# Side-chain changes in a minibinder against a urea amidolyase related protein

This site on a urea amidolyase related protein asks a binder to cover hydrophobic side chains while accommodating the polar groups around them. Leucines, an isoleucine and a phenylalanine, mostly on loops, lie among basic residues and backbone groups that need hydrogen bonds from either water or a partner. The binder examined here is a helical minibinder of 68 residues.

Target sequence: MSKLKVIQPGMLSLIQDVGRFGVAQLGLSQGGPIDLHAYCWANHLLANSMHCPVLEITLGQASFTAQEDTMVALTGANMMATLDGVAHKNWCSFQIKKGQTLKLGFAQTGLRAYLAIAGGFAAQKIFGSSATVMRNKLGGLAKDDDSLARGNKIAAGQLLTAASINQHRTVCRSVPKHFIPDYADTIEIGVLPSYQVERFPQLQRDRFFQSSFAVSPQSDRMGVRLTGAAIKCDTAGIISEGIALGAIQIPPDGQPIILLNDRQTLGGYPKIGCVSRLDLPKIAQARAGSVIRFYDADIEEKSSQWCEFLGFFNM

Starting binder sequence: SEKDRYEDREIKRRIRNIFKLEESNGATKKEMLLHSEILFDANKEDFSEFSRKEKEYKNLFLRELRKR

Backbone model:
Amino acid sequence: MSKLKVIQPGMLSLIQDVGRFGVAQLGLSQGGPIDLHAYCWANHLLANSMHCPVLEITLGQASFTAQEDTMVALTGANMMATLDGVAHKNWCSFQIKKGQTLKLGFAQTGLRAYLAIAGGFAAQKIFGSSATVMRNKLGGLAKDDDSLARGNKIAAGQLLTAASINQHRTVCRSVPKHFIPDYADTIEIGVLPSYQVERFPQLQRDRFFQSSFAVSPQSDRMGVRLTGAAIKCDTAGIISEGIALGAIQIPPDGQPIILLNDRQTLGGYPKIGCVSRLDLPKIAQARAGSVIRFYDADIEEKSSQWCEFLGFFNM
Amino acid sequence: SEKDRYEDREIKRRIRNIFKLEESNGATKKEMLLHSEILFDANKEDFSEFSRKEKEYKNLFLRELRKR
Repeated sequence: MSKLKVIQPGMLSLIQDVGRFGVAQLGLSQGGPIDLHAYCWANHLLANSMHCPVLEITLGQASFTAQEDTMVALTGANMMATLDGVAHKNWCSFQIKKGQTLKLGFAQTGLRAYLAIAGGFAAQKIFGSSATVMRNKLGGLAKDDDSLARGNKIAAGQLLTAASINQHRTVCRSVPKHFIPDYADTIEIGVLPSYQVERFPQLQRDRFFQSSFAVSPQSDRMGVRLTGAAIKCDTAGIISEGIALGAIQIPPDGQPIILLNDRQTLGGYPKIGCVSRLDLPKIAQARAGSVIRFYDADIEEKSSQWCEFLGFFNM
Repeated sequence: SEKDRYEDREIKRRIRNIFKLEESNGATKKEMLLHSEILFDANKEDFSEFSRKEKEYKNLFLRELRKR
């Protein structure tokens, strides 16, 4: 049953669930939300399963008209949401009544917003997930006369349906303030060691942790490209191994790349470390020009925080 | 050649992993056939390097699918 009609699709709006795991050996990227924290809260606010597909809306300029009364949640970047022209707060669930239009402008802070509906968006599962991976031509919504979802972004005029009837969520909820991130222009990122770290001389590792890096406008769902002090690796050549989410690659020009959900899954440049899982949401919300500083993270502390996150969201 | 033997092992490994994944997800035989279009397209660059093996990969996949 249609819940929302897409009026403006936004700059880049993608159906995402948690992603496809165990697919790297098939040549497929995992997909899923770049900001797992905002994604999980969007579903949590509606009592949805953490597997329910949501819309990941990058940069904004999206609008949706309710086809019937619809409970939604909006988290992530502040896109100056309005409901029929009246300003509406972020990080909460609320009802859109039939005929009302939710409009997102350009992101004021952050980069990606997450829009969930009660029961989750209906989207075809392919290889166990509905996640849209445009580079694999996989996931999202199928076009009208196509039996497969082929990695299409959301388009104007599309009707978005609920996967299931959410049986009892008419109560509006807000995320407690202390869980709402401050999407700062200077971002501290915890780095866990990779086993390849010994390929970098100590002087280069010191430079990495002592430098500030700027987020490049050339960033996307495959990776965040950074500019700053060039970092050098002792060994040339490609390392033919699996690439972890959040791996920090150092290409020949020395400009780090943080690999994200749509990254290629094998090979690549030497890795100086890996972004800790709960710092990836900070990367997901970093705009071009944001300043990144890395620190050597305590693995026990980051692991404990990750376990608490998983426990809280029942993941 | 060693490259040829490596490519053969990779092709077989991919096919086994595809069926393991699809079966664990409860995909039907019809769904697996449809999904294969995405796999073949997504791996197209790999197949350009495996060009003499692309037909073999598709044929082996279809043979394994028929067993289902």

All structures and binding outcomes are computed predictions, not measurements. Each mutant is made from and compared with the baseline, the best design up to that point.

## 1. I38T and N43I

Relative to the starting design, I38T with N43I sharply lowers predicted affinity for the target. Both positions lie on binder helix 2, where I38 rests against target I126, L138 and L148, and N43 forms a hydrogen bond with the backbone of target L26. Threonine offers less hydrophobic surface, and an isoleucine side chain cannot form hydrogen bonds. Either loss could matter, but the mutant cannot be placed reliably on the target, so its contacts are unknown. Neither change is kept.

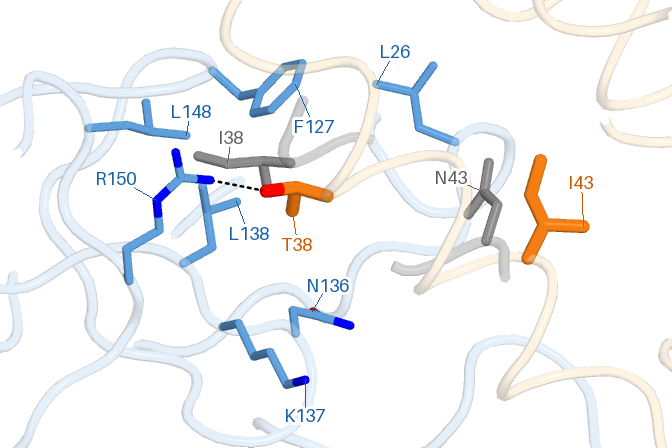
Binder changes I38T and N43I, with old side chains in gray, new ones in orange, and target residues including L26, F127, L138 and L148 in blue. Only one of the repeated predictions is pictured each time, with dashes for its possible hydrogen bonds; some don't hold up in repeat predictions, and the text doesn't count them.

## 2. R13T and H35W

Under R13T and H35W, predicted binding is severely impaired. In the baseline, R13 on binder helix 1 only grazes target Q25, while H35 on helix 2 lies against target I126 and F127. The larger tryptophan ring may not fit there, and threonine supports a helix less well than arginine. With no dependable model of the complex, these explanations remain open, and the baseline stands.

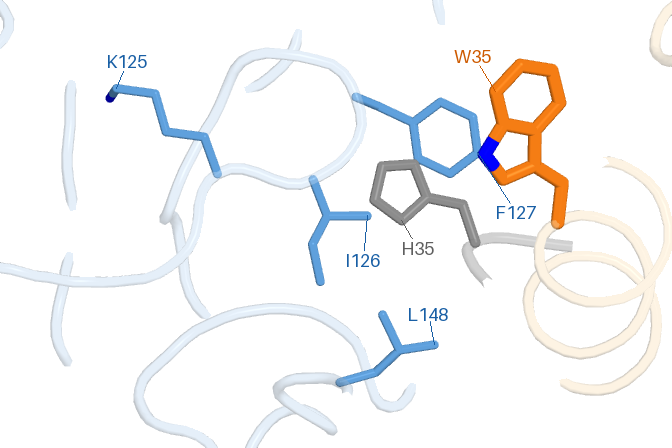
Binder change H35W with target K125, I126, F127 and L148.

## 3. I38Y and L39F

Once I38Y and L39F are introduced, the modelled interaction weakens greatly. These neighbours on binder helix 2 cover a hydrophobic patch, with I38 meeting target I126, L138 and L148, and L39 meeting target L28 and F127. Rigid aromatic rings may be too bulky for spaces that aliphatic side chains already occupy, although the mutant's placement is too uncertain to show a clash. Both changes are dropped.

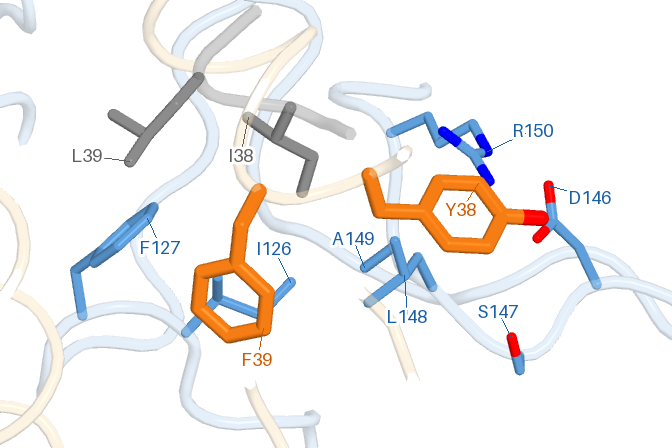
Binder changes I38Y and L39F, laid onto the baseline pose, with target residues including I126, F127, L148 and R150.

## 4. L34K and H35E

For L34K with H35E, the predicted result is a large loss in binding relative to the baseline. On binder helix 2, L34 originally contacts target L148, and H35 contacts target I126 and F127. The mutant has no well-defined bound arrangement. A plausible cause is that both changes put charges against nonpolar side chains, which offer little compensation for the water a charge must shed. The starting design is retained.

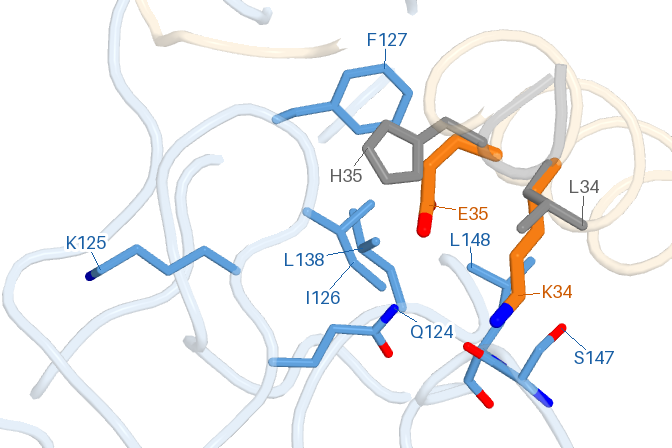
Binder changes L34K and H35E, superimposed on the baseline pose, near target I126, F127, L138 and L148.

## 5. R14P and E22A

Versus the baseline, the mutant with R14P and E22A is predicted to bind far worse. On binder helix 1, R14 lightly touches target Q25 and L26, and E22 lies against target F127. Proline lacks the backbone amide hydrogen that a helix needs and may distort this one, while alanine removes most of the side chain that reaches target F127. No reliable complex emerges to distinguish these effects, and neither change carries forward.

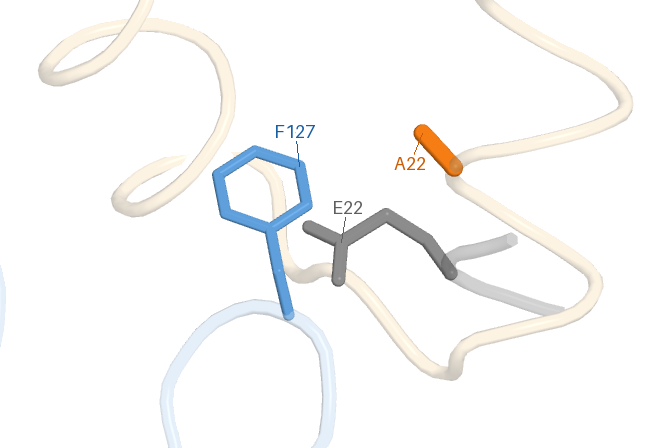
Binder change E22A beside target F127.

## 6. N25L and N43L

With N25L and N43L, computed binding deteriorates markedly. Binder N25, on helix 1, sits against target G128, and binder N43 bonds to the backbone of target L26. Leucine is close to asparagine in size but has no polar amide, so it cannot make that bond. The mutant's contacts are unresolved and the loss cannot be assigned to either position. The baseline is unchanged.

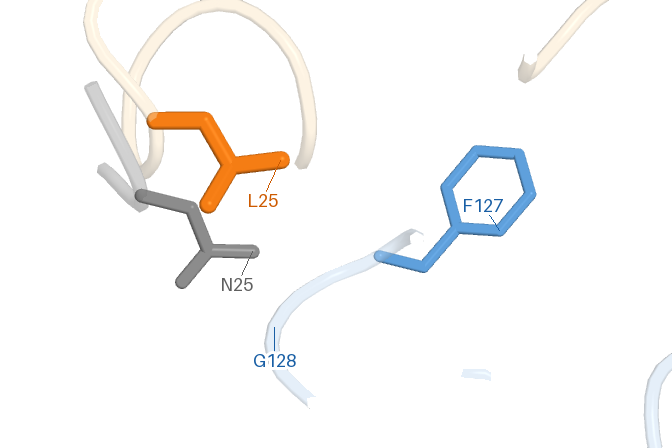
Binder change N25L, laid onto the baseline pose, with target F127 and G128.

## 7. E37Y and L39M

Against the baseline, E37Y with L39M greatly lowers expected affinity. On binder helix 2, E37 touches target L148 and forms a salt bridge with target R150, while L39 meets target L28 and F127. Tyrosine removes the complementary charge, and methionine replaces a branched side chain with a more flexible one. Both could loosen the fit, though the prediction gives no trustworthy placement to confirm it. The pair is discarded.

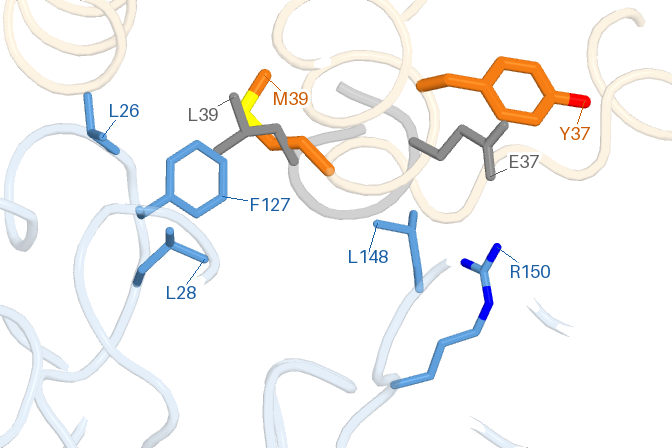
Binder changes E37Y and L39M, superimposed on the baseline pose, with target L26, L28, F127, L148 and R150.

## 8. E22R and I38L

Under E22R and I38L, modelled binding is strongly impaired. Binder E22 contacts target F127 in the baseline, and arginine reverses its charge at a site that already carries several basic residues. Leucine keeps binder position 38 hydrophobic but moves the branch point, which could spoil the fit against target I126, L138 and L148. The bound geometry is again uncertain, so neither charge nor shape can be singled out. The starting design remains the baseline.

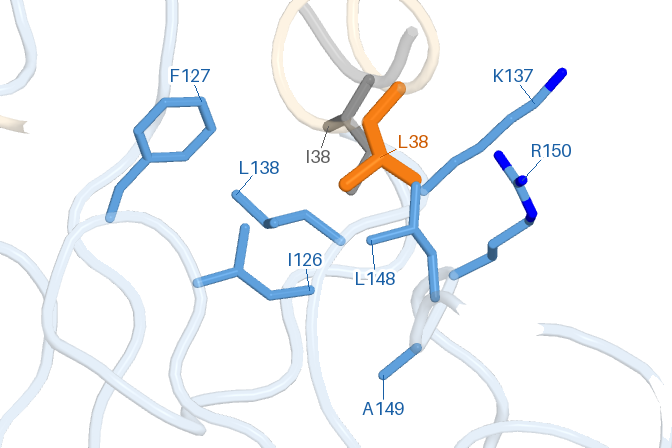
Binder change I38L, laid onto the baseline pose, among target residues including I126, F127, L138 and L148.

## 9. E10M and I18F

Once E10M and I18F are introduced, the predicted interaction strengthens greatly. Both lie on binder helix 1. Position 10 makes no lasting contact with the target as either glutamate or methionine. At position 18, isoleucine reaches only target L26, whereas phenylalanine spans target L26 and F127.

Elsewhere, binder R14 settles against target L26 and gains a hydrogen bond to the backbone of target Q25. Binder D46 forms a salt bridge with target R135, while binder L39 loses contact with target F127. A ring that links two hydrophobic parts of the site is a plausible source of the gain, but I18F is not tested alone, and M10 could contribute indirectly through the helix. Both changes enter the new baseline.

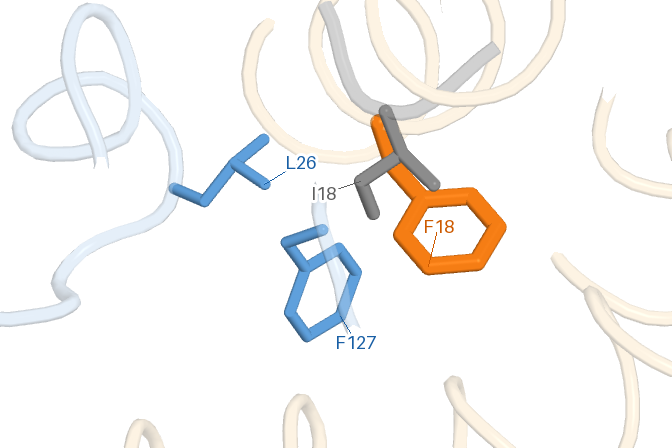
Binder change I18F with target L26 and F127.

## 10. N25L and K53P

For N25L with K53P, the result is a loss in predicted binding relative to the new baseline. Binder N25 only brushes target F127 and G128, and leucine makes fuller contact with both. Position 53, in a binder loop, has no consistent target contact before or after.

Binder I38 gains contact with target R150, and binder D41 forms a salt bridge to the same arginine. However, binder R14 loses its hydrogen bond to target Q25, binder D46 its salt bridge to target R135, and binder F47 its contact with target G27. Proline may reshape the loop and shift the binder enough to outweigh the closer packing. Neither change is kept.

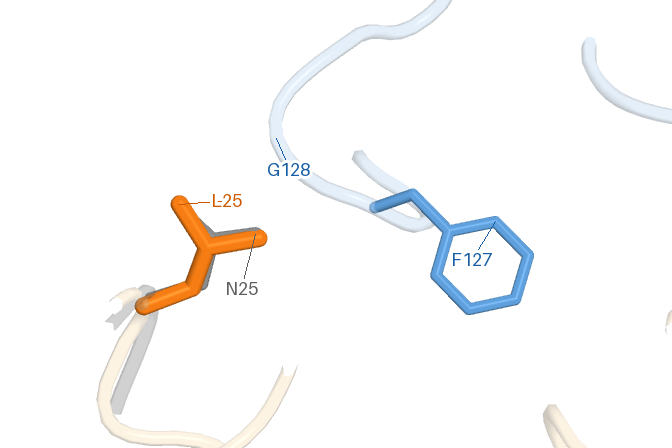
Binder change N25L beside target F127 and G128.

## 11. H35E and R66K

Versus the baseline, the mutant with H35E and R66K is expected to bind worse. Binder E35 still lies against target I126 and F127, and position 66, on helix 4, has no stable target contact in either form. Binder I38 exchanges target I126 for L28 and R150, and binder L39 leaves target L26. The hydrogen bond to the backbone of target Q25 passes from binder R14 to N17.

As in mutant 4, a carboxylate against nonpolar side chains may be costly even when it fits, although H35E has a companion change both times. The baseline stands.

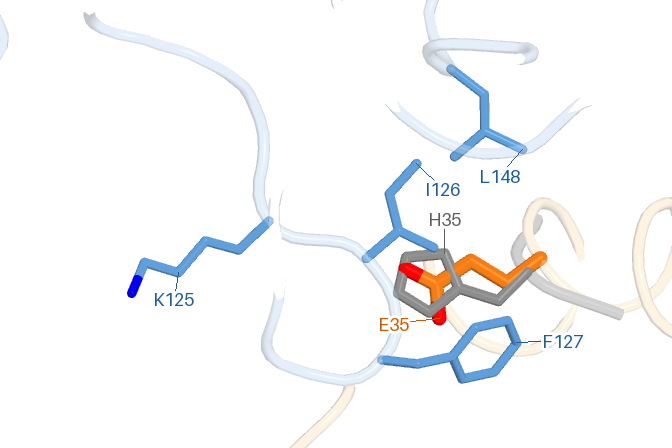
Binder change H35E with target K125, I126, F127 and L148.

## 12. N43R and F47Y

With N43R and F47Y, computed binding deteriorates. Binder N43 forms a hydrogen bond with the backbone of target L26, whereas the longer arginine merely skims target L26, G27 and L28. In the following binder loop, F47 rests on target G27, but tyrosine finds no steady partner.

Binder L34 picks up target S147, binder I38 trades target I126 for L28, and the salt bridge from binder D46 to target R135 disappears. The added contacts apparently fail to offset the looser fit around the end of helix 2, and both changes are dropped.

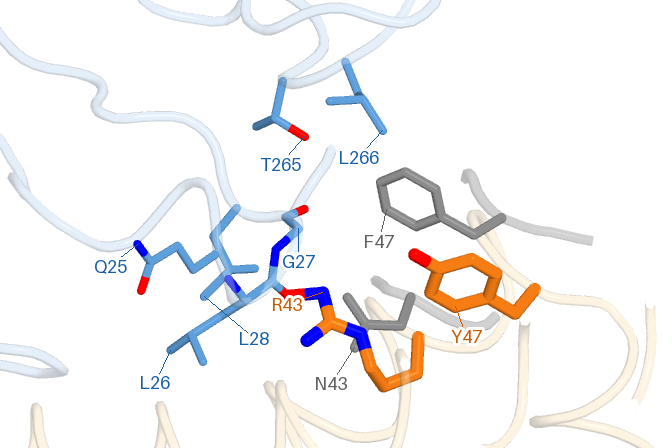
Binder changes N43R and F47Y with target residues including L26, G27, L28 and L266.

## 13. R14K and E37S

Compared with the baseline, R14K with E37S lowers predicted affinity. Lysine at binder position 14 still leans on target L26 but lacks the hydrogen bonds that arginine makes to the backbone of target Q25 and L26. The short, neutral serine at binder position 37 gives up the salt bridge to target R150 and scarcely reaches that residue or target L148.

Binder I38 gains target L28, but binder L39 and N43 lose their respective packing and hydrogen bond to target L26, and binder D46 loses its pairing with target R135. Each change removes polar interactions, so either could explain the decline. Neither carries forward.

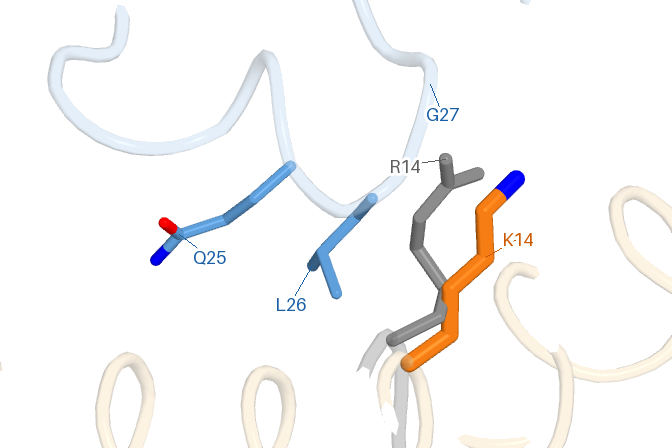
Binder change R14K beside target Q25, L26 and G27.

## 14. N25L and E49L

Under N25L and E49L, predicted binding is improved. Leucine at binder position 25 again turns a marginal contact into packing against target F127 and G128. Position 49, on binder helix 3, makes no persistent target contact with either side chain. Binder N17 takes over from R14 in bonding to the backbone of target Q25, and binder L34 and E37 gain contact with target S147 and L148, respectively. Binder L39 leaves target L26, and binder N43 loses its hydrogen bond there.

Because N25L also appears in the unsuccessful mutants 6 and 10, its added packing is not sufficient for a gain. It may help in a compatible background, or L49 may act indirectly; the contacts do not settle this. Both changes are kept.

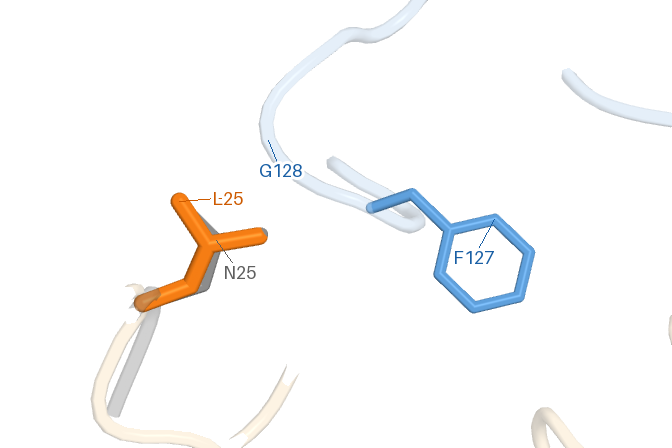
Binder change N25L with target F127 and G128.

## Final design and requirements of the site

The best design is mutant 14, which carries E10M, I18F, N25L and E49L. Its interface is modelled with confidence, and it is predicted to bind far better than the starting design.

Final binder sequence: SEKDRYEDRMIKRRIRNFFKLEESLGATKKEMLLHSEILFDANKEDFSLFSRKEKEYKNLFLRELRKR

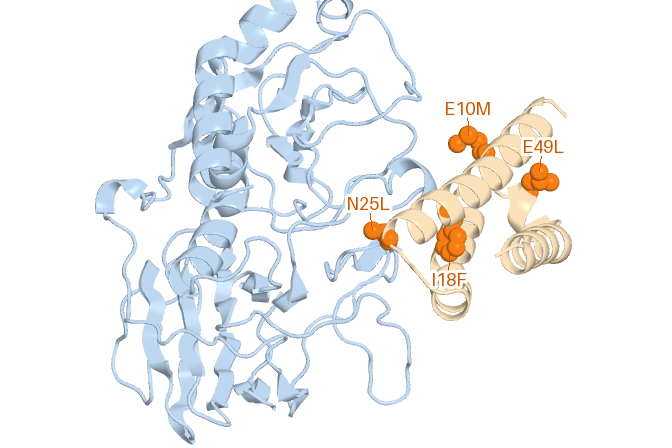
The whole final complex, with the target in pale blue, the binder in pale orange and the side chains that differ from the start as orange spheres.

The predictions favor a binder that surrounds target F127, here with F18, L21, E22 and L25 from helix 1 and H35 and I38 from helix 2. An aromatic ring at binder position 18 also reaches target L26. On helix 2, aliphatic side chains appear to suit the site, with binder L34 against target S147 and L148, and binder I38 among target L28, I126, L138 and L148.

Around this core, the favored design presents acidic residues at binder positions 37 and 41 to target R150. Binder R14 lies on target L26, binder N17 offers a hydrogen bond to the backbone of target Q25, and binder D46 and F47 meet target L266.

Since all changes come in pairs, the cautions are provisional. The predictions disfavor proline within binder helix 1, lysine at 34, glutamate or tryptophan at 35, and loss of the acid at 37. Every mutant replacing binder R14, E22, I38, L39 or N43 also fares worse, even though the best design does without the N43 hydrogen bond. Overall, they favor extending hydrophobic contact from helix 1 while preserving the shapes and charges on helix 2.